A tryptophan on a loop gives this binding site its most distinctive feature: a broad aromatic face beside a histidine and a serine, close to a greasy patch formed by two helices. The protein that carries it, the target, is a polyketide cyclase/dehydrase from Gammaproteobacteria, and the sequence shown may be one domain of it. The binder is a minibinder of 73 residues.

Target sequence: MKTFLLYFLCIFSIASWAQDNVKYVSDNGFIVENKFETDVEAAKVWDALINDVDLWWPKSHSWWGEEGTFSIEPKAGGCFCENAKERSAEHMHIAFVDSNKLLRMTGGLGPLQGMGMHGALDWQFEELAKGTQVTLSYRVTGINKDGFKQLAKIVADVQNIQLNSLKRYVESNAE

Starting design: MKKILKRFEKILKRLKKRVGKDNPEFKFVISMAISIIKNYDEDKDDDDDEEEEEEFIEELAEFFKIFIKNIIR

The two are predicted to dock like this:
């Protein structure tokens, strides 16, 4: 009976852990990670990430919604930016590009920027026997009076929405 | 509980329209909250669990608590 209860707790923990994308939390920050797999080849997924961000990034996760345009300049010193006429925002700075393998952005994404948060956001690509795995990892540091436990969960969930938008986009455009 | 979230989504849409252009950070946070609610509603089907909905509502409340404090600054 105690062995069965321990088995039940392990099963429940595994299911919870598989859906919990918060990898680390401390008084100084957090690490969150989301991933997807697709049958679409890495070069096409990468092309969509870099060149089609305005088409797949949620317009509700933006300063100017439909009035704005997102872009990524894929080189060190480039920008993940939103522009709306005379207004502009750097969502993230582009720090590292290895095509079809790794895009590293730095900064505070969305509302985190005004909170003074900063980190490295890595789009990591792994070629599979058929298709691609994309891992989106965000390592954030900052100061938050209420701690990072709840903020990390929220950031993980928001970024899963953004990452799944890329997945849906590439799978809808696959031929 | 799903009806409560849909009513909350409608309230947020009205609030977004009333805030207008004068508070872009508040508009951004409201837009993200609407997106979070829509994503939750789309991902739940036969496994609707009152405990999961309560946890989601608590997360949504914490989202507003965290980000509204930063807008008031």
């Amino acid at each position: 009976m105690k062995t069965f209860l321990l088995y039940f707790l392990c099963i429940f923990s595994i299911a919870s852990w598989a859906q919990d994308n918060v990898k680390y939390v401390s008084d100084n920050g957090f690490i969150v990670e989301n991933k997807f797999e697709t049958d679409v080849e890495a070069a096409k997924v990468w092309d969509a990430l870099i060149n089609d961000v305005d088409l797949w990034w949620p317009k509700s996760h933006s300063w100017w919604g439909e009035e704005g345009t997102f872009s990524i300049e894929p080189k060190a010193g480039g920008c993940f930016c939103e522009n709306a006429k005379e207004r502009s925002a750097e969502h993230m700075h582009i720090a590292f590009v290895d095509s079809n393998k790794l895009l590293r952005m730095t900064g505070g994404l969305g509302p985190l920027q005004g909170m003074g948060m900063h980190g490295a956001l890595d789009w990591q690509f792994e070629e599979l026997a058929k298709g691609t795995q994309v891992t989106l990892s965000y390592r954030v540091t900052g100061i938050n009076k209420d701690g990072f436990k709840q903020l990390a969960k929220i950031v993980a969930d928001v970024q899963n929405i953004q990452l799944n938008s890329l997945k849906r986009y590439v799978e809808s455009n696959a031929e | 509980m799903k009806k409560i979230l849909k009513r909350f989504e409608k309230i947020l849409k009205r609030l977004k329209k009333r805030v207008g252009k004068d508070n872009p950070e508040f508009k951004f946070v409201i837009s993200m909250a609407i997106s979070i609610i829509k994503n939750y509603d789309e991902d739940k089907d036969d496994d609707d669990d009152e405990e999961e909905e309560e946890e989601f509502i608590e997360e949504l409340a914490e989202f507003f608590k965290i980000f509204i404090k930063n807008i008031i600054r």

The structures and the changes in binding described here are all computed; none has been measured.

The starting design meets the target with two helices. On the binder's second helix, Phe28 reaches the target's Trp63, His61, Ser62, His91, Gly110 and Pro111, while Met32 covers His61, Pro111 and Val158. On the binder's third helix, Ile66 and Phe67 sit against the target's Met115 and Leu151, and Lys69 forms a salt bridge with Asp146. Each mutant below is compared with the current lead, which at the outset is this starting design.

The mutation Glu25Val lies on the binder's second helix, where Glu25 rests against the target's Trp63. The mutant is predicted to bind more weakly, and the current lead stays. Val25 still touches Trp63, so the contact itself survives. What disappears is the negative charge, and its loss may be what costs binding here.

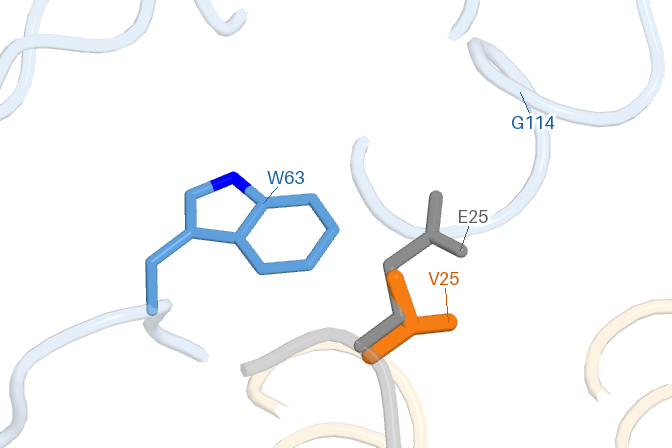
Glu25Val in close-up, with the old side chain in gray, the new one in orange and the target's Trp63 and Gly114 in blue. In every panel, a dashed line is a polar contact in that particular model; the text counts only contacts that most of the models share.

Glu62Ile changes a residue of the binder's third helix that lies along the target's Gln150. Computed binding is essentially unchanged, so the mutation is not carried forward. Ile62 keeps the contact with Gln150 and adds one with the target's Ile154. The extra greasy contact seems to bring no net benefit.

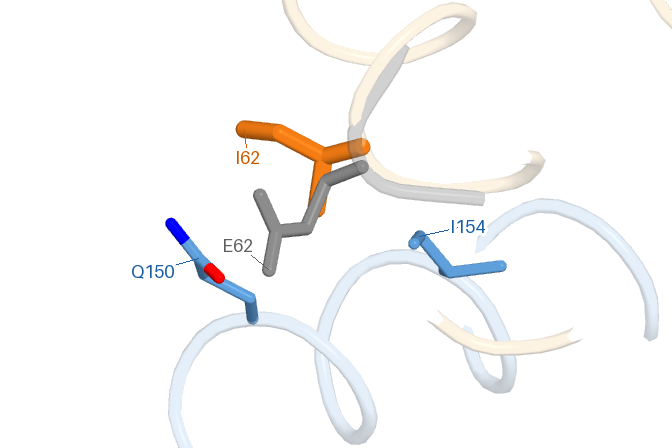
Glu62Ile in close-up, with the target's Gln150 and Ile154.

The double mutant Met32Ala + Lys69Arg alters both helices. Met32 covers the target's His61, Pro111 and Val158, and Lys69 holds its salt bridge with Asp146. Predicted affinity falls steeply, and the current lead is kept. Arg69 preserves the salt bridge, but Ala32 only grazes the target's Ser60 and His61, and the binder's Phe28 loses its contact with His91. The lost contacts point towards the short alanine as the likelier cause, though the pair does not separate the two mutations.

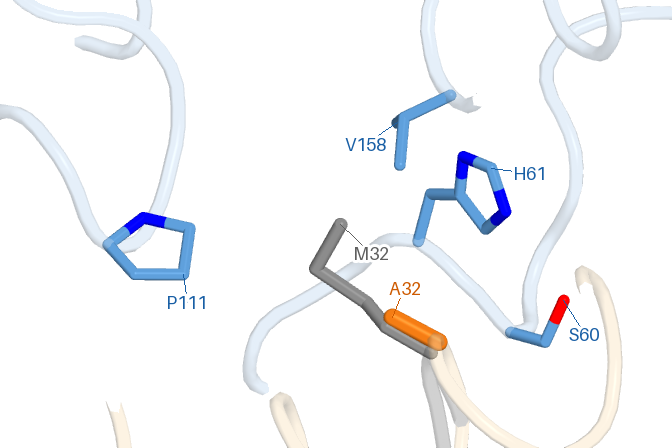
Met32Ala in close-up, with the target's Ser60, His61, Pro111 and Val158.

Asn39His sits further along the binder's second helix, where Asn39 touches the target's Ile161. This mutant is predicted to be harmless, ranking level with the current lead, which remains in place. His39 makes the same single contact with Ile161, which fits the lack of change.

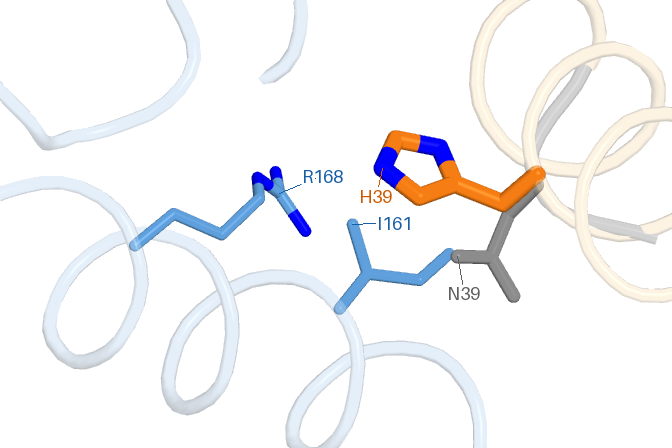
Asn39His in close-up, with the target's Ile161 and Arg168.

Phe28Ser replaces the aromatic residue that spans the target's His61, Ser62, Trp63, His91, Gly110 and Pro111. The mutation is predicted to be harmful, and the lead does not change. Ser28 still touches Trp63, and its side chain hydrogen-bonds to the backbone of the target's Ser62, but the other contacts are gone. One hydrogen bond probably cannot repay the loss of so much aromatic surface.

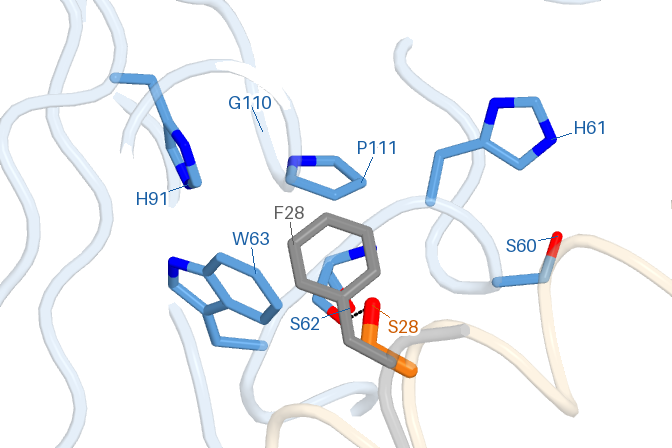
Phe28Ser in close-up, with the target's Ser60, His61, Ser62, Trp63, His91, Gly110 and Pro111.

Lys69Asn tests the binder's salt bridge with the target's Asp146 on its own. The mutant ranks about equal to the current lead and does not replace it. Asn69 has no lasting contact with the target. The salt bridge therefore appears to contribute little to predicted binding.

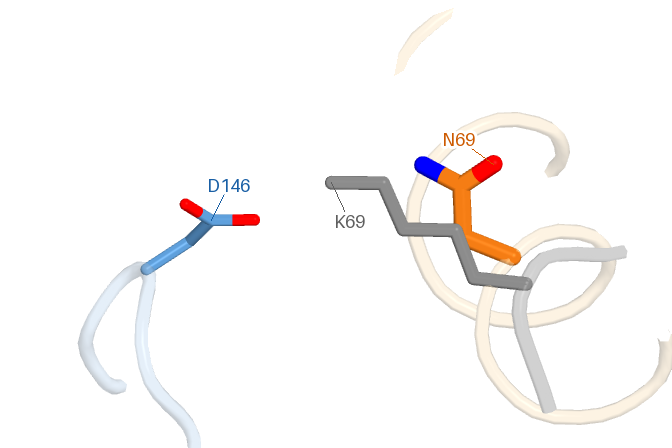
Lys69Asn in close-up, with the target's Asp146.

Arg73Trp changes the binder's last residue, whose side chain hydrogen-bonds to the backbone of the target's Gly114. Predicted affinity neither rises nor falls appreciably, and the current lead stands. Trp73 finds no stable place on the target, so a large aromatic ring gains nothing visible here, and the lost hydrogen bond seems to matter little.

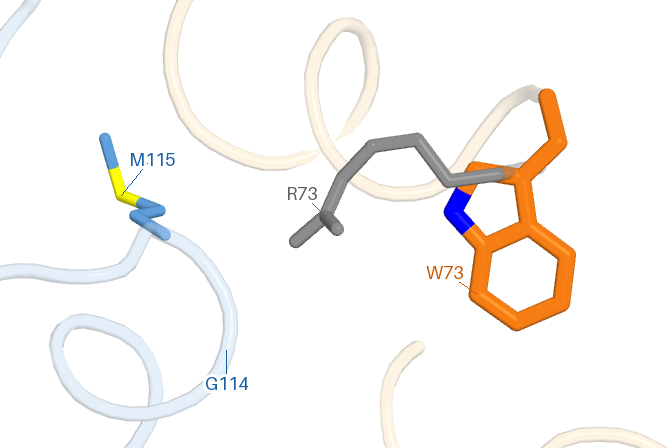
Arg73Trp in close-up, with the target's Gly114 and Met115.

Phe63Ala trims a side chain on the binder's third helix that leans on the target's Ile154. The mutant is predicted to bind about as tightly as the current lead, which is retained. Ala63 still touches Ile154. Nearby, the binder's Ile66 gives up Leu151 and meets Asp146, while Glu59 is no longer close to the negatively charged Asp157. Phe63 seems to be a minor contributor despite its size.

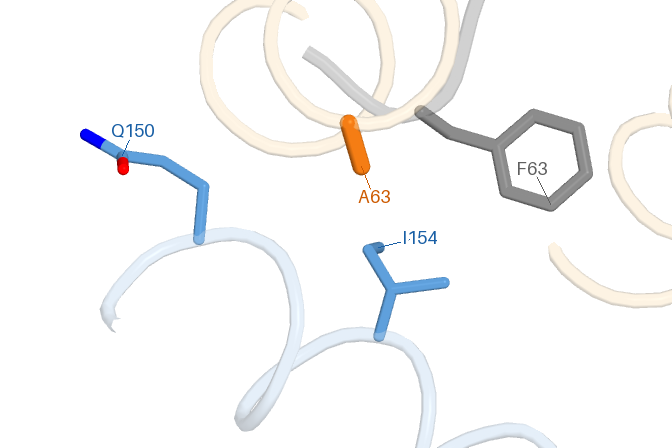
Phe63Ala in close-up, with the target's Gln150 and Ile154.

Glu62Ala returns to the position beside the target's Gln150, this time with a small, uncharged side chain. The mutation is predicted to be helpful, and the mutant becomes the current lead. Ala62 keeps the contact with Gln150 and gains no other. Removing the charge cannot be the whole explanation, because Ile62 removes it too without benefit; small size may also count, but the contacts do not settle the matter.

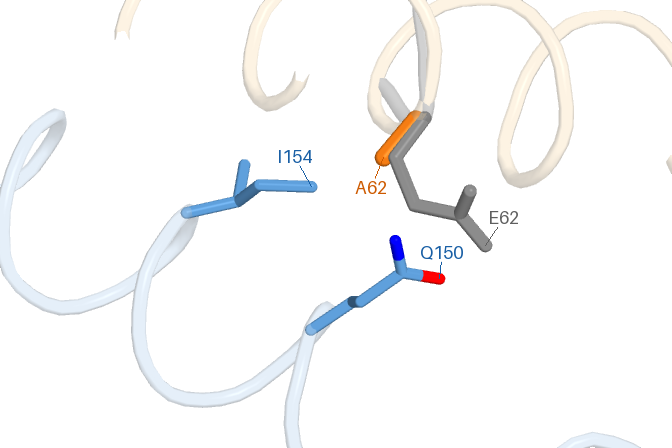
Glu62Ala in close-up, with the target's Gln150 and Ile154.

Met1Gly + Met32Leu is built on that lead. The binder's Met1 has no steady contact with the target, whereas Met32 covers His61, Pro111 and Val158. Computed binding goes up, and this double mutant is the new current lead. Gly1 remains away from the target, and Leu32 keeps His61 and Pro111 but not Val158. Leucine preserves the greasy character of position 32, yet the contacts do not explain the gain, and the two mutations are not tested apart.

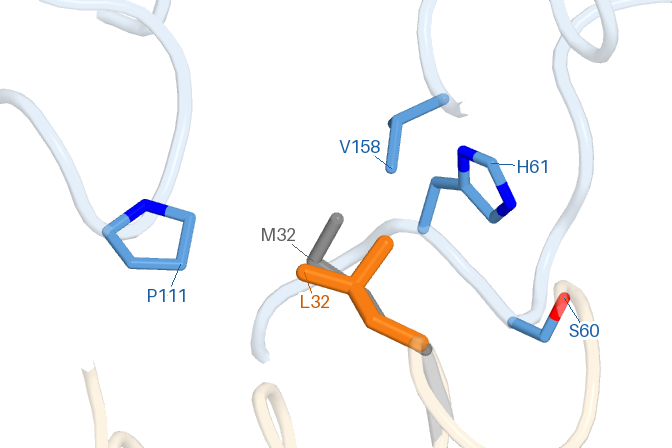
Met32Leu in close-up, with the target's Ser60, His61, Pro111 and Val158.

Glu25Ile + Ala62Pro alters one residue on each binding helix: Glu25 against the target's Trp63, and Ala62 against Gln150. The mutant ranks far lower, so the current lead holds. Both new side chains keep their predecessors' contacts, but the binder shifts on the target. Its Ser35 now rests against His61, while Glu59 leaves Ile154 and the neighborhood of Asp157. Proline commonly disrupts a helix, which may account for the shift, though Ile25 could share the blame.

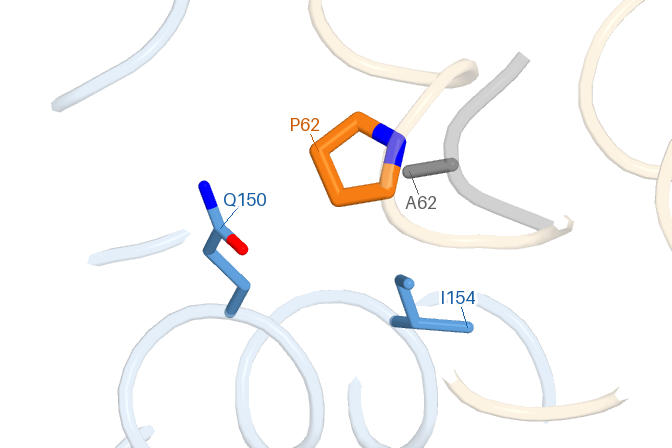
Ala62Pro in close-up, with the target's Gln150 and Ile154.

Leu32Gln + Glu51Trp places a polar side chain where Leu32 meets the target's His61 and Pro111, and an aromatic one where Glu51 has no steady contact. Predicted affinity falls, and the mutant is set aside. Gln32 still touches His61 and Pro111, Trp51 stays clear of the target, and the binder's Glu59 loses Ile154. A polar group may suit this greasy contact poorly, but the result belongs to the pair.

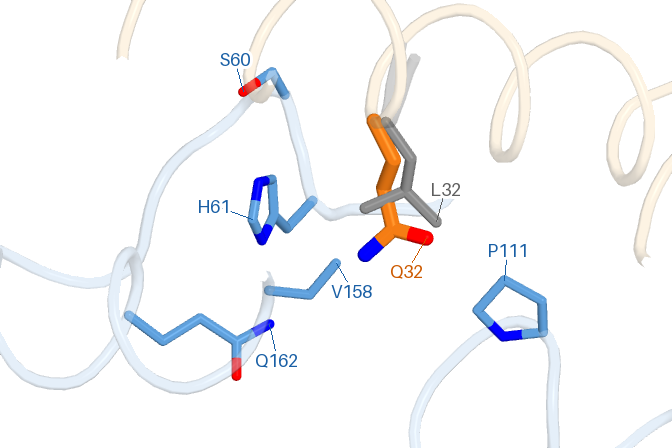
Leu32Gln in close-up, with the target's Ser60, His61, Pro111, Val158 and Gln162.

Glu59Leu removes a negative charge that touches the target's Ile154 but lies close to the equally negative Asp157. The change is predicted to be neutral, leaving the current lead in place. Leu59 reaches Gln150, Lys153 and Ile154 on the target. Meanwhile the binder's Ile66 loses Gln150, and Lys69 loses its salt bridge with Asp146. The new contacts and the relief of repulsion may simply be offset by these losses.

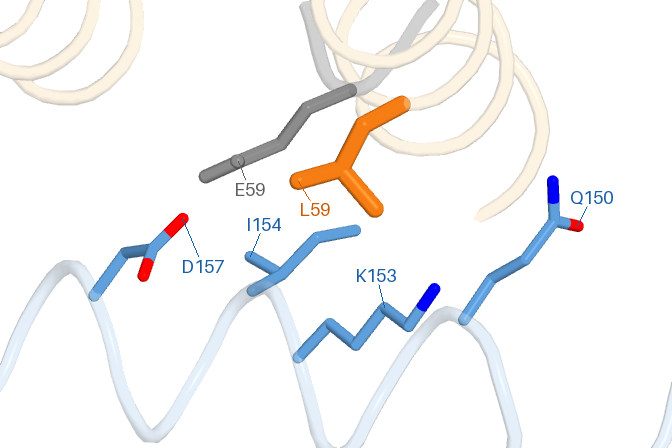
Glu59Leu in close-up, with the target's Gln150, Lys153, Ile154 and Asp157.

Lys65Arg + Lys69Thr rearranges the positive charges on the binder's third helix. Lys65 only skims the target's Asp146; Lys69 forms a salt bridge with it but also lies near the positively charged Lys145. The double mutant ranks on a par with the current lead and is not adopted. Arg65 takes over the salt bridge with Asp146 and adds a hydrogen bond to Gln150, while Thr69 has no steady contact. One salt bridge replaces another, which may be why little changes.

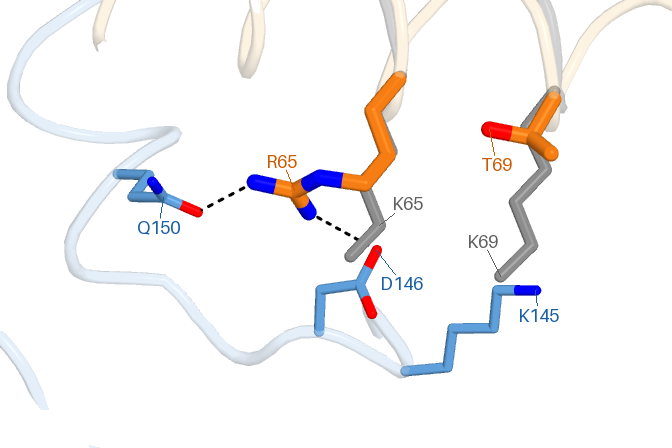
Lys65Arg + Lys69Thr in close-up, with the target's Lys145, Asp146 and Gln150.

Ala62Val + Phe67Gly changes two residues of the same binder helix. Ala62 touches the target's Gln150, and Phe67 covers Pro111, Leu112, Met115 and Leu151. The mutant is predicted to bind more weakly, and the lead is unchanged. Val62 keeps Gln150, but Gly67 touches nothing steadily, and the binder's Ile66 loses Gln150. The missing aromatic surface is a likely reason, although Val62 cannot be cleared of a part in it.

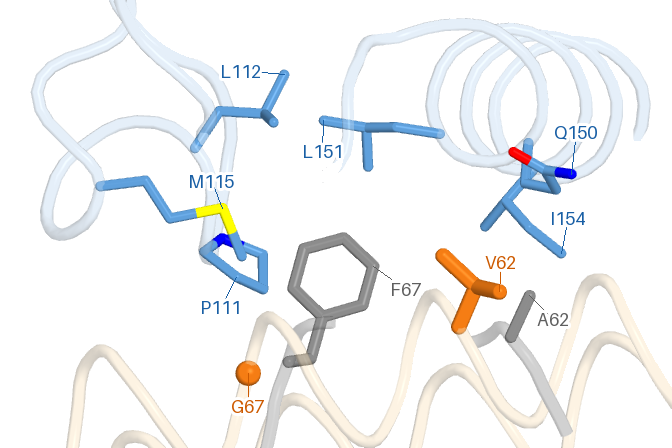
Ala62Val + Phe67Gly in close-up, with the target's Pro111, Leu112, Met115, Gln150, Leu151 and Ile154.

Glu25Asp shortens the acidic side chain that rests against the target's Trp63. Computed binding holds steady, and the mutation is not carried forward. Asp25 forms a hydrogen bond with Trp63. Keeping the negative charge may be what makes this substitution tolerable where valine is not.

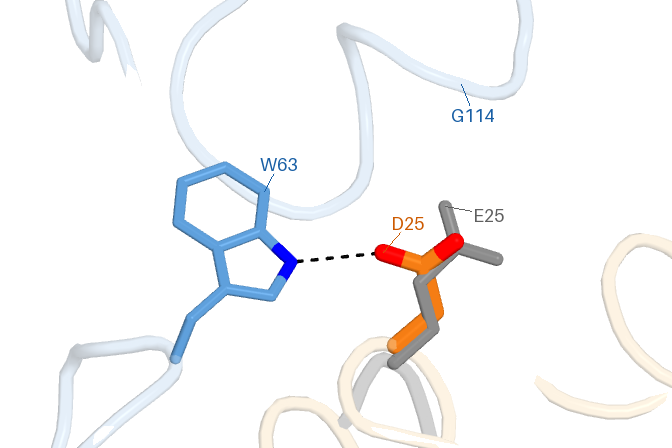
Glu25Asp in close-up, with the target's Trp63 and Gly114.

The best design overall is therefore the lead that combines Glu62Ala with Met1Gly + Met32Leu, and it is predicted to bind more tightly than the starting design.

Final design: GKKILKRFEKILKRLKKRVGKDNPEFKFVISLAISIIKNYDEDKDDDDDEEEEEEFIEELAAFFKIFIKNIIR

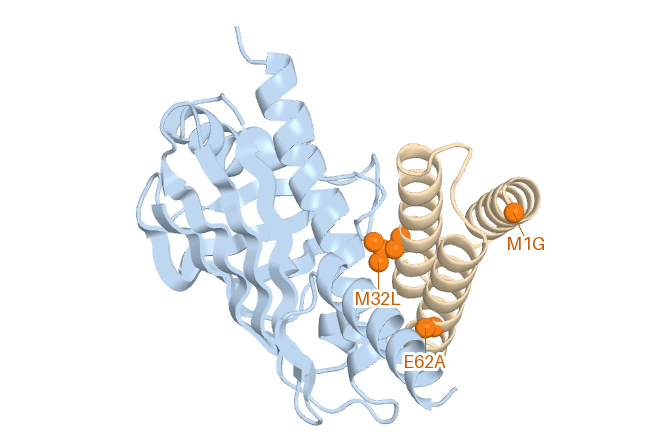
The whole final complex, with the target in pale blue, the binder in pale orange, and the changed side chains Gly1, Leu32 and Ala62 as orange spheres.

For this target, the predictions favor a binder that lays greasy surface on both sides of Pro111. At binder position 28, a large aromatic residue suits the pocket of His61, Trp63, His91 and Pro111; serine, tested alone, is too small and polar. Position 67 appears to need similar bulk against Leu112, Met115 and Leu151, though its only test is paired with another mutation. Position 32 seems to want a mid-sized greasy side chain: leucine appears in a better-ranked design, while alanine and glutamine appear in worse ones, always alongside a second change.

Beside Trp63, position 25 favors an acid, with glutamate and aspartate ranking alike and valine lower. At position 62, near Gln150, alanine is the best choice seen; isoleucine offers no gain over glutamate, and proline is best avoided within this helix, even though its test is shared with Ile25. Positions 39, 59, 63 and 73 tolerate the single changes tried, and the salt bridge from position 69 to Asp146 looks dispensable. The broader lesson is that an added contact does not guarantee tighter predicted binding: protecting the large greasy contacts matters more here than collecting polar ones at the edge.